The target is the bacterial small ribosomal subunit protein bS16.

Target sequence: MATVIRLTRVGRKKKPFYRIVVTDSRKRRDGGWIESIGYYNPLNPDFKNINKERLDYWIGVGAKMSDRVKEITK

Starting antibody Fv, numbered sequentially along each chain: VH: EVQLEESGPELVRPGTSVKISCKASGYTFTDYLIGWVKQRPGHGFEWIGDIYPGNGHATNNEKFRGKAILTADTSSSTAYMQLSSLTSEDSAVYFCARDEHETSSLLYWGQGTSVTVSS VL: DIVLTQAAFSNPVTLGASASISCRSSKSLNPPFAIPIRYWYLQKPGQSPQLLIYQADVLYSGAPDRFSGSGSGTDFTLRISRVEAEDVGVYYCAQRLYNSFTFGGGTKLEIK

The predicted pose of the binder on its target:
């Protein structure tokens, strides 16, 4: 059981937009997240907003990034 | 039905502390953030912070660091906010609200707790 | 650091007329990102705030369809197409960056 940093879909059909969230991998769907640290727009991949300080904090305490999050946070 | 019930009004003296409760019902308490918001006339709303009851992680607005301490008791499904070193600037209505994943907003609000710090 | 500015009062309107409430942010966000983090709330007298608009222009299902949101960059507008007596209250724009919210000072809707 680990804290994970992943994308979660926000918004409605035809307007995809993602939050980058720290979540408890033990919790079920429909639950919230521990912290939202950014956003990602797949229709404009260069557009992203990431709170680097919060990202570094969570990685430093052992959170694991999904492969998608690793790619977009470079 | 999602409901958040806050504790009653507080009349307190300067320099003291107060602890406001927010009892949640109608959902799994540990799955959602509980946010806290301050409302004063002429100042609108100010976000104080939030807590994830699932692990007790709290995030505070830097303005309220040292002023507000956020906690949660999972056995009673109750979130708490303790305000310390009260001054007249702390006189306000304080709301708790559940953070919604679907709308990414504060959707379900408590009824508000009035705190009056008498001079 | 972001400040949302609203006029304290709307232009007074007649029942049944349309109204617009403006909100200006102190900083522009990139347009696709700013839209998902913008909200409008109504606080009726003696009540808790209620959500009207999220993602800048998406009507919350519990809100009357007379409300619509628009805008980009630093300027955002809530429009009420047919003002009713029940619409009296203070309207707040808000934005959410990560977990935290920033709210405007509120605009009181006035009916003449």
């Amino acid at each position: 059981m680990a804290t994970v940093i992943r994308l979660t879909r926000v918004g409605r059909k035809k307007k995809p937009f993602y939050r980058i969230v720290v979540t408890d991998s033990r919790k079920r769907r429909d639950g919230g997240w521990i912290e939202s640290i950014g956003y990602y727009n797949p229709l404009n991949p260069d557009f992203k907003n990431i709170n680097k300080e919060r990202l570094d904090y969570w990685i430093g305490v052992g959170a694991k990034m999904s492969d998608r999050v690793k790619e977009i946070t470079k | 039905e999602v409901q958040l019930e806050e504790s009653g009004p507080e009349l307190v003296r300067p320099g003291t502390s107060v602890k406001i409760s927010c009892k949640a019902s109608g959902y799994t308490f540990t799955d959602y953030l509980i946010g806290w918001v301050k409302q004063r006339p002429g100042h609108g709303f100010e976000w104080i912070g939030d807590i994830y009851p699932g692990n007790g992680h709290a995030t505070n607005n830097e303005k309220f660091r040292g002023k507000a301490i956020l906690t949660a008791d999972t056995s009673s499904s109750t979130a708490y906010m303790q305000l310390s070193s009260l001054t007249s600037e702390d006189s306000a209505v304080y709301f708790c609200a559940r953070d919604e994943h679907e709308t990414s907003s504060l959707l379900y609000w408590g009824q508000g707790t009035s705190v009056t710090v008498s001079s | 650091d972001i400040v949302l500015t609203q006029a304290a009062f709307s232009n007074p309107v007649t029942l049944g007329a349309s109204a617009s409430i403006s909100c200006r942010s102190s900083k522009s966000l990139n347009p696709p990102f700013a839209i998902p983090i913008r909200y409008w709330y109504l606080q009726k007298p003696g009540q808790s705030p209620q959500l009207l608009i999220y993602q800048a222009d998406v009507l919350y299902s519990g809100a009357p369809d007379r409300f619509s949101g628009s805008g980009s960059g630093t300027d955002f507008t809530l429009r009420i197409s047919r003002v009713e007596a029940e619409d009296v209250g203070v309207y707040y724009c808000a934005q959410r960056l990560y977990n935290s919210f920033t709210f405007g000072g509120g605009t009181k809707l006035e009916i003449k």

Every structure and effect on binding described here is a computed prediction, not a measurement.

## Step 1

Would light Pro32Leu be a step backward for this binder?

Result: No, it is a predicted step forward and becomes the reference. In CDR-L1, proline rests against target Phe47, whereas leucine meets target Asn44. Light Arg96 also loses its like-charge approach to target Arg19. Leucine's longer reach or freer backbone may help.

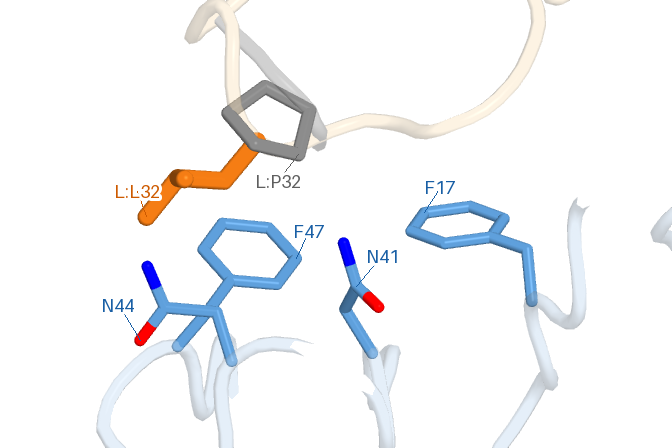
Light Pro32Leu near target Asn44 and Phe47, with the old side chain gray, the new one orange and target residues blue. Only one of the repeated predictions is pictured each time, with dashes for its possible hydrogen bonds; the discussion ignores those that don't recur across predictions.

## Step 2

Does heavy Gly54Arg + heavy Asp99His cost anything in binding?

Result: Yes, predicted binding falls sharply, and the reference stays. Gly54 in CDR-H2 has no lasting target contact, and Asp99 in CDR-H3 only grazes target Trp33. The variant cannot be placed reliably, so contacts do not explain the loss.

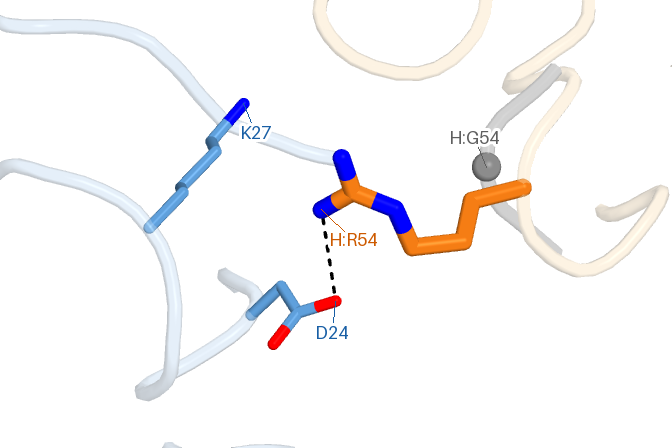
Heavy Gly54Arg with target Asp24 and Lys27.

## Step 3

Would light Ala34Ser + light Tyr98Phe strengthen the binder's grip?

Result: No, predicted binding stays roughly where it was, and neither edit is kept. Ser34 in CDR-L1 brushes target Lys15 to Phe17 and Asn41, where alanine has no steady contact. In CDR-L3, Phe98 preserves tyrosine's packing along the target's Ser36 to Tyr39 strand and its backbone hydrogen bond to Tyr39. The hydrogen bond to target Asn49 disappears, suggesting that the hydroxyl is dispensable.

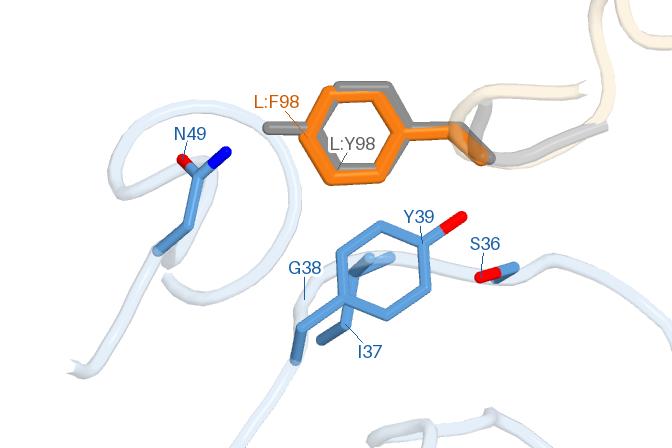
Light Tyr98Phe with target Ser36 to Tyr39 and Asn49.

## Step 4

What does heavy Asp99Phe + light Phe33Leu do to the strength of the complex?

Result: It is predicted to weaken it, so the reference stands. Heavy position 99 loses its faint touch on target Trp33. In CDR-L1, Phe33 nestles among target Phe17, Tyr39 and Phe47, but leucine misses Phe17. Light Gln55 also loses a hydrogen bond to target Val10's backbone. Poorer filling of the aromatic patch is plausible, though either edit could be responsible.

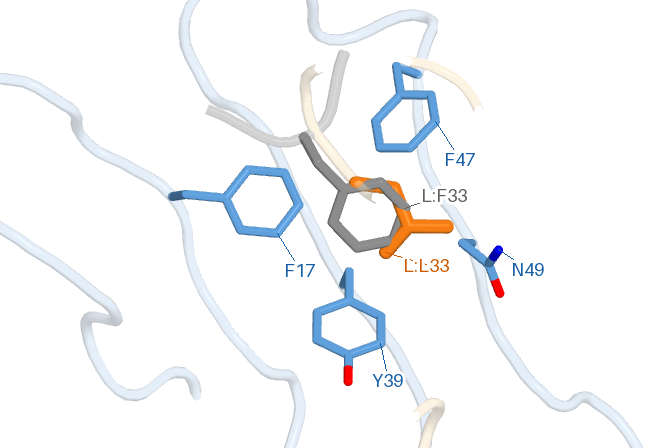
Light Phe33Leu with target Phe17, Tyr39 and Phe47.

## Step 5

Would light Ile37Asp set the binder back?

Result: No, predicted binding improves, making this the new reference. This CDR-L1 position trades packing against target Tyr39 for a salt bridge with target Arg19. Light Arg96 is again close to Arg19, so the acid may also ease repulsion between them. Heavy His101 gains a hydrogen bond to target Gly31's backbone.

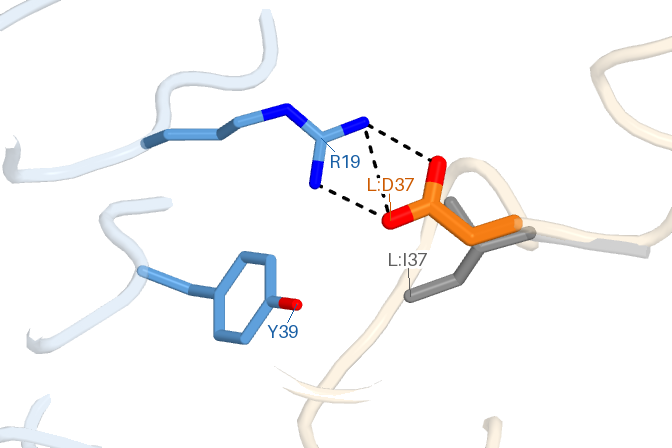
Light Ile37Asp with target Arg19 and Tyr39.

## Step 6

Is there a price in binding for heavy Tyr52Val + light Tyr98Leu?

Result: Yes, a large predicted loss, and both are dropped. In CDR-H2, Tyr52 covers target Trp33 and Ile34, while valine reaches only Ile34. Light Leu98 keeps the backbone hydrogen bond to target Tyr39 but loses target Ser36 and Asn49. Heavy-chain hydrogen bonds to target Lys27 and Glu35 also vanish. Smaller side chains probably cover these surfaces less well, though neither edit can be singled out.

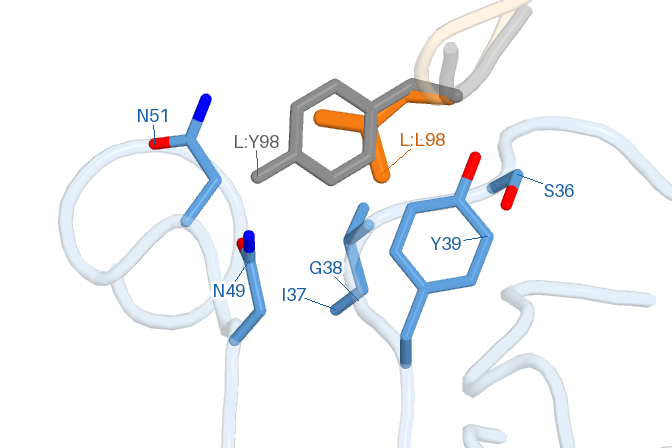
Light Tyr98Leu with target Ser36 to Tyr39, Asn49 and Asn51.

## Step 7

Would light Asn99Ser tighten the hold on the target?

Result: No, modelled binding is about the same, and the reference is unchanged. In CDR-L3, serine gives up asparagine's contact with target Glu35 but keeps the hydrogen bond to target Ser36's backbone, for which a small polar group seems sufficient. Heavy Tyr52 shifts from target Trp33 to hydrogen-bond with target Asp24.

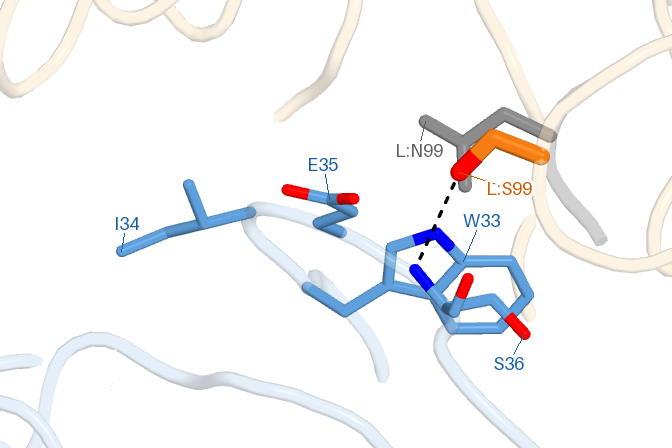
Light Asn99Ser with target Trp33 to Ser36.

## Step 8

How does light Ile35Gly affect the strength of the complex?

Result: Nothing notable is predicted, and the edit is set aside. Isoleucine in CDR-L1 leans against target Arg12, while glycine makes no steady contact. Light Ala34 loses target Phe17, but light Pro36 picks it up and light Asn30 meets target Phe47, so the loop may compensate.

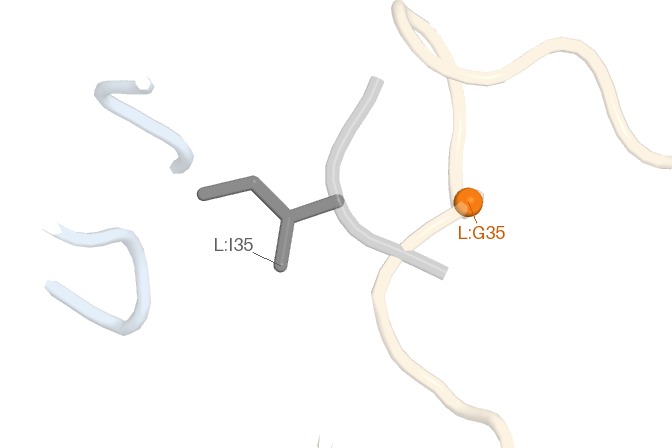
Light Ile35Gly, with the old binder laid onto the new pose and no target residue near enough to draw.

## Step 9

Would light Leu97Val be a step backward?

Result: No, the prediction is more like standing still, and the reference remains. Both side chains only skim target Tyr39 from CDR-L3, so shortening this one probably removes little useful surface.

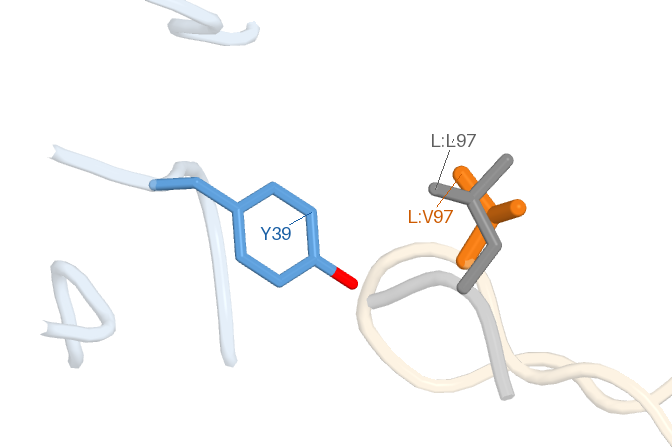
Light Leu97Val with target Tyr39.

## Step 10

Does light Arg96Gly + light Tyr98Asp cost any binding?

Result: Yes, predicted binding drops steeply, and the pair is discarded. In the reference's CDR-L3, Arg96 lies against target Trp33 near target Arg19, and Tyr98 covers the target's Ser36 to Tyr39 strand. The variant has no trustworthy pose. Removing both large side chains plausibly strips away packing, but their shares are unknown.

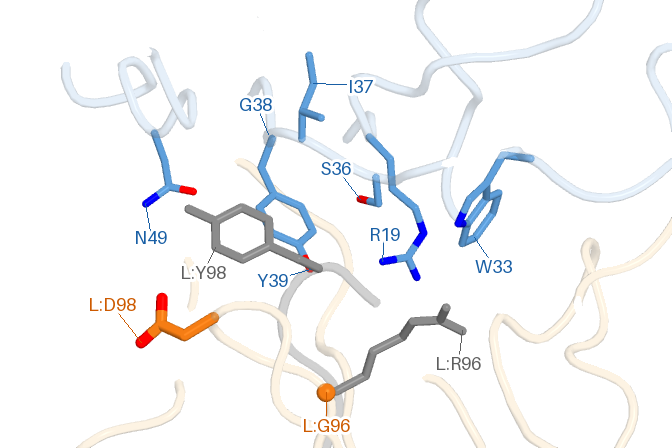
Light Arg96Gly + light Tyr98Asp laid onto the earlier design's pose, with target Arg19, Trp33 and Ser36 to Tyr39.

## Step 11

Would light Gln55Asn strengthen the grip?

Result: No, computed binding hardly moves, and glutamine stays. In CDR-L2, Gln55 has a backbone hydrogen bond with target Arg12, whereas the shorter asparagine only grazes target Val10 and Arg12. That bond appears to contribute little.

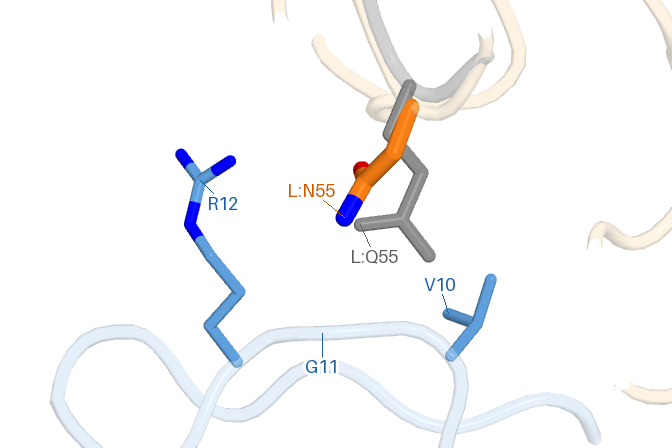
Light Gln55Asn with target Val10, Gly11 and Arg12.

## Step 12

What does light Arg96Tyr do to the strength of the complex?

Result: It weakens it in the prediction, so arginine stays. Tyrosine removes the like-charge pairing and rests against target Arg19 and Ser36, but gives up target Trp33. Heavy Leu33 loses Trp33 too, and heavy Asp31 and Tyr32 lose target Gly32 and Gly31, respectively. Holding this target loop may matter more than removing repulsion that light Asp37 could already offset.

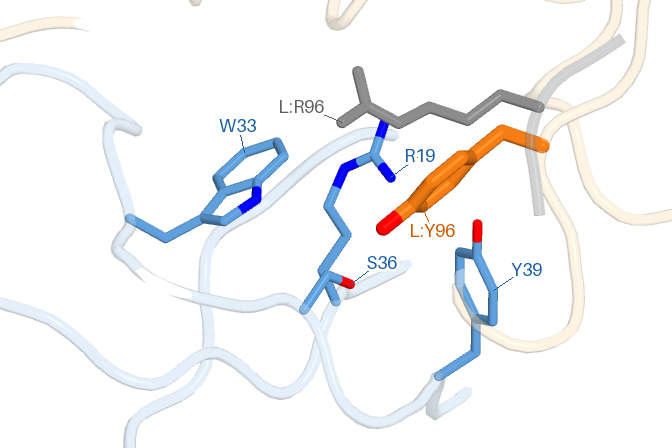
Light Arg96Tyr with target Arg19, Trp33, Ser36 and Tyr39.

## Step 13

Would heavy Asp31Gly set this binder back?

Result: No, predicted binding is essentially level, and the reference is retained. This CDR-H1 position loses its salt bridge with target Lys27 but keeps its backbone-to-backbone hydrogen bond with target Gly32, which needs no side chain. The salt bridge seems to add little.

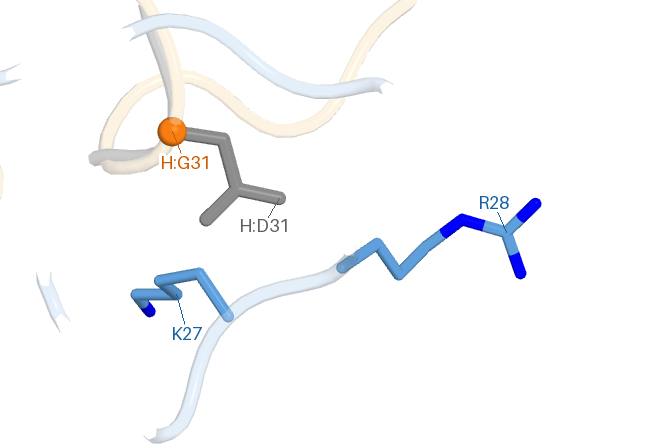
Heavy Asp31Gly with target Lys27 and Arg28.

## Step 14

Does heavy Leu106Tyr + light Asn99Ser cost anything in binding?

Result: No, it gains predicted binding and becomes the reference. Light Ser99 again keeps the hydrogen bond to target Ser36's backbone, and heavy Tyr52 again bonds to target Asp24. Since serine alone makes little difference in step 7, the gain points to Tyr106 or the combination. Neither leucine nor tyrosine at this CDR-H3 position steadily touches the target, so direct contacts do not explain it.

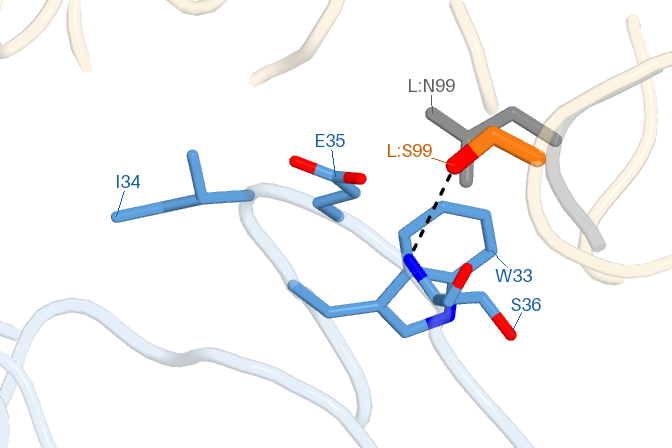
Light Asn99Ser with target Trp33, Ile34, Glu35 and Ser36.

## Step 15

Would heavy Tyr52Lys improve the grip on the target?

Result: No, the predicted grip weakens, and tyrosine stays. Tyr52 hydrogen-bonds to target Asp24 and lies against it and target Ile34. Lysine forms no salt bridge with Asp24, instead bonding to the backbone of target Gly31 and Trp33. Heavy Leu33 loses target Ile34, and heavy His101 loses its bond to target Asp30. A flexible chain seems a poor substitute for the ring.

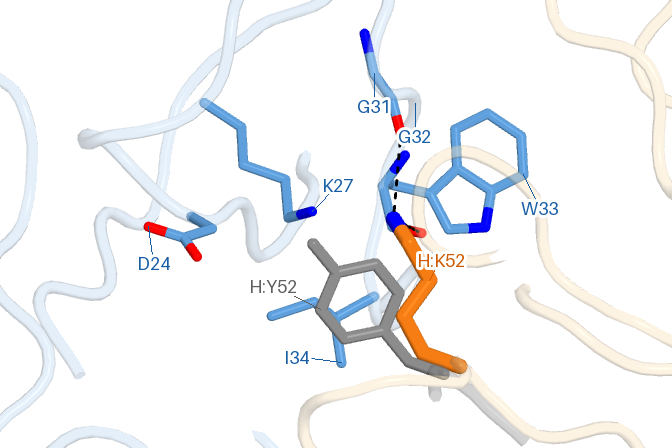
Heavy Tyr52Lys with target Asp24, Gly31, Trp33 and Ile34.

## Step 16

What does light Asp57Glu + light Leu97Tyr do to the strength of the complex?

Result: Little changes in the prediction, and neither edit is kept. In CDR-L2, glutamate preserves aspartate's salt bridge with target Arg12 and adds packing against it. Light Tyr97 settles against target Tyr39, which leucine only skims. More contact need not mean stronger predicted binding.

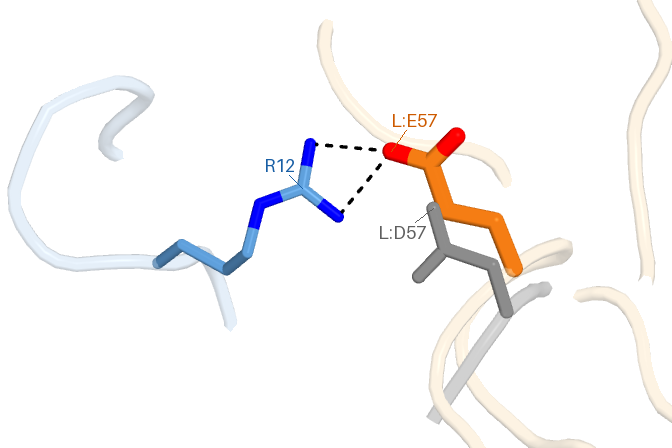
Light Asp57Glu with target Arg12.

## What the predictions favor

The best design comes from step 14 and carries light Pro32Leu + light Ile37Asp + light Asn99Ser + heavy Leu106Tyr. It is predicted to bind far better than the start, with a confidently modelled interface.

Final sequence: VH: EVQLEESGPELVRPGTSVKISCKASGYTFTDYLIGWVKQRPGHGFEWIGDIYPGNGHATNNEKFRGKAILTADTSSSTAYMQLSSLTSEDSAVYFCARDEHETSSYLYWGQGTSVTVSS VL: DIVLTQAAFSNPVTLGASASISCRSSKSLNPLFAIPDRYWYLQKPGQSPQLLIYQADVLYSGAPDRFSGSGSGTDFTLRISRVEAEDVGVYYCAQRLYSSFTFGGGTKLEIK

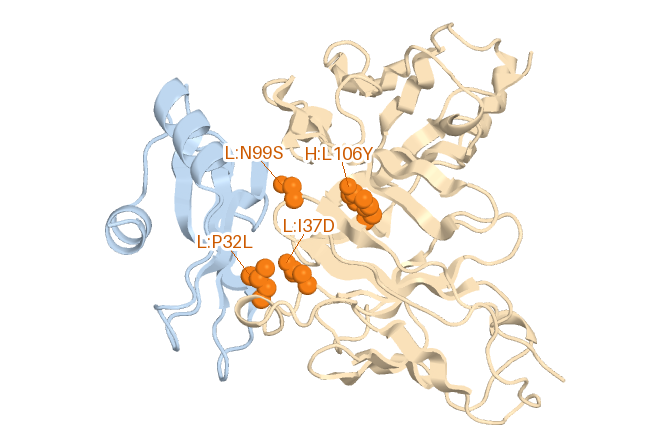
The whole final complex, with the target pale blue, the binder pale orange and side chains that differ from the start as orange spheres.

The predictions favor an acid at light 37 facing target Arg19, an aromatic ring at light 98 along the target's Ser36 to Tyr39 strand, arginine at light 96 against target Trp33, and tyrosine at heavy 52 over target Asp24 and Ile34. Leucine at light 32 and, alongside light Ser99, tyrosine at heavy 106 are also favored, though their roles are less clear.

Either acid at light 57 can pair with target Arg12, and either serine or asparagine at light 99 can bond to target Ser36. Heavy 31 and light 35, 55 and 97 tolerate the replacements tried.

The predictions argue against lysine at heavy 52 and tyrosine at light 96. On the weaker evidence of paired edits, they also discourage losing the rings at light 33, light 98 or heavy 52, and replacing heavy Gly54 or Asp99 with bulkier residues.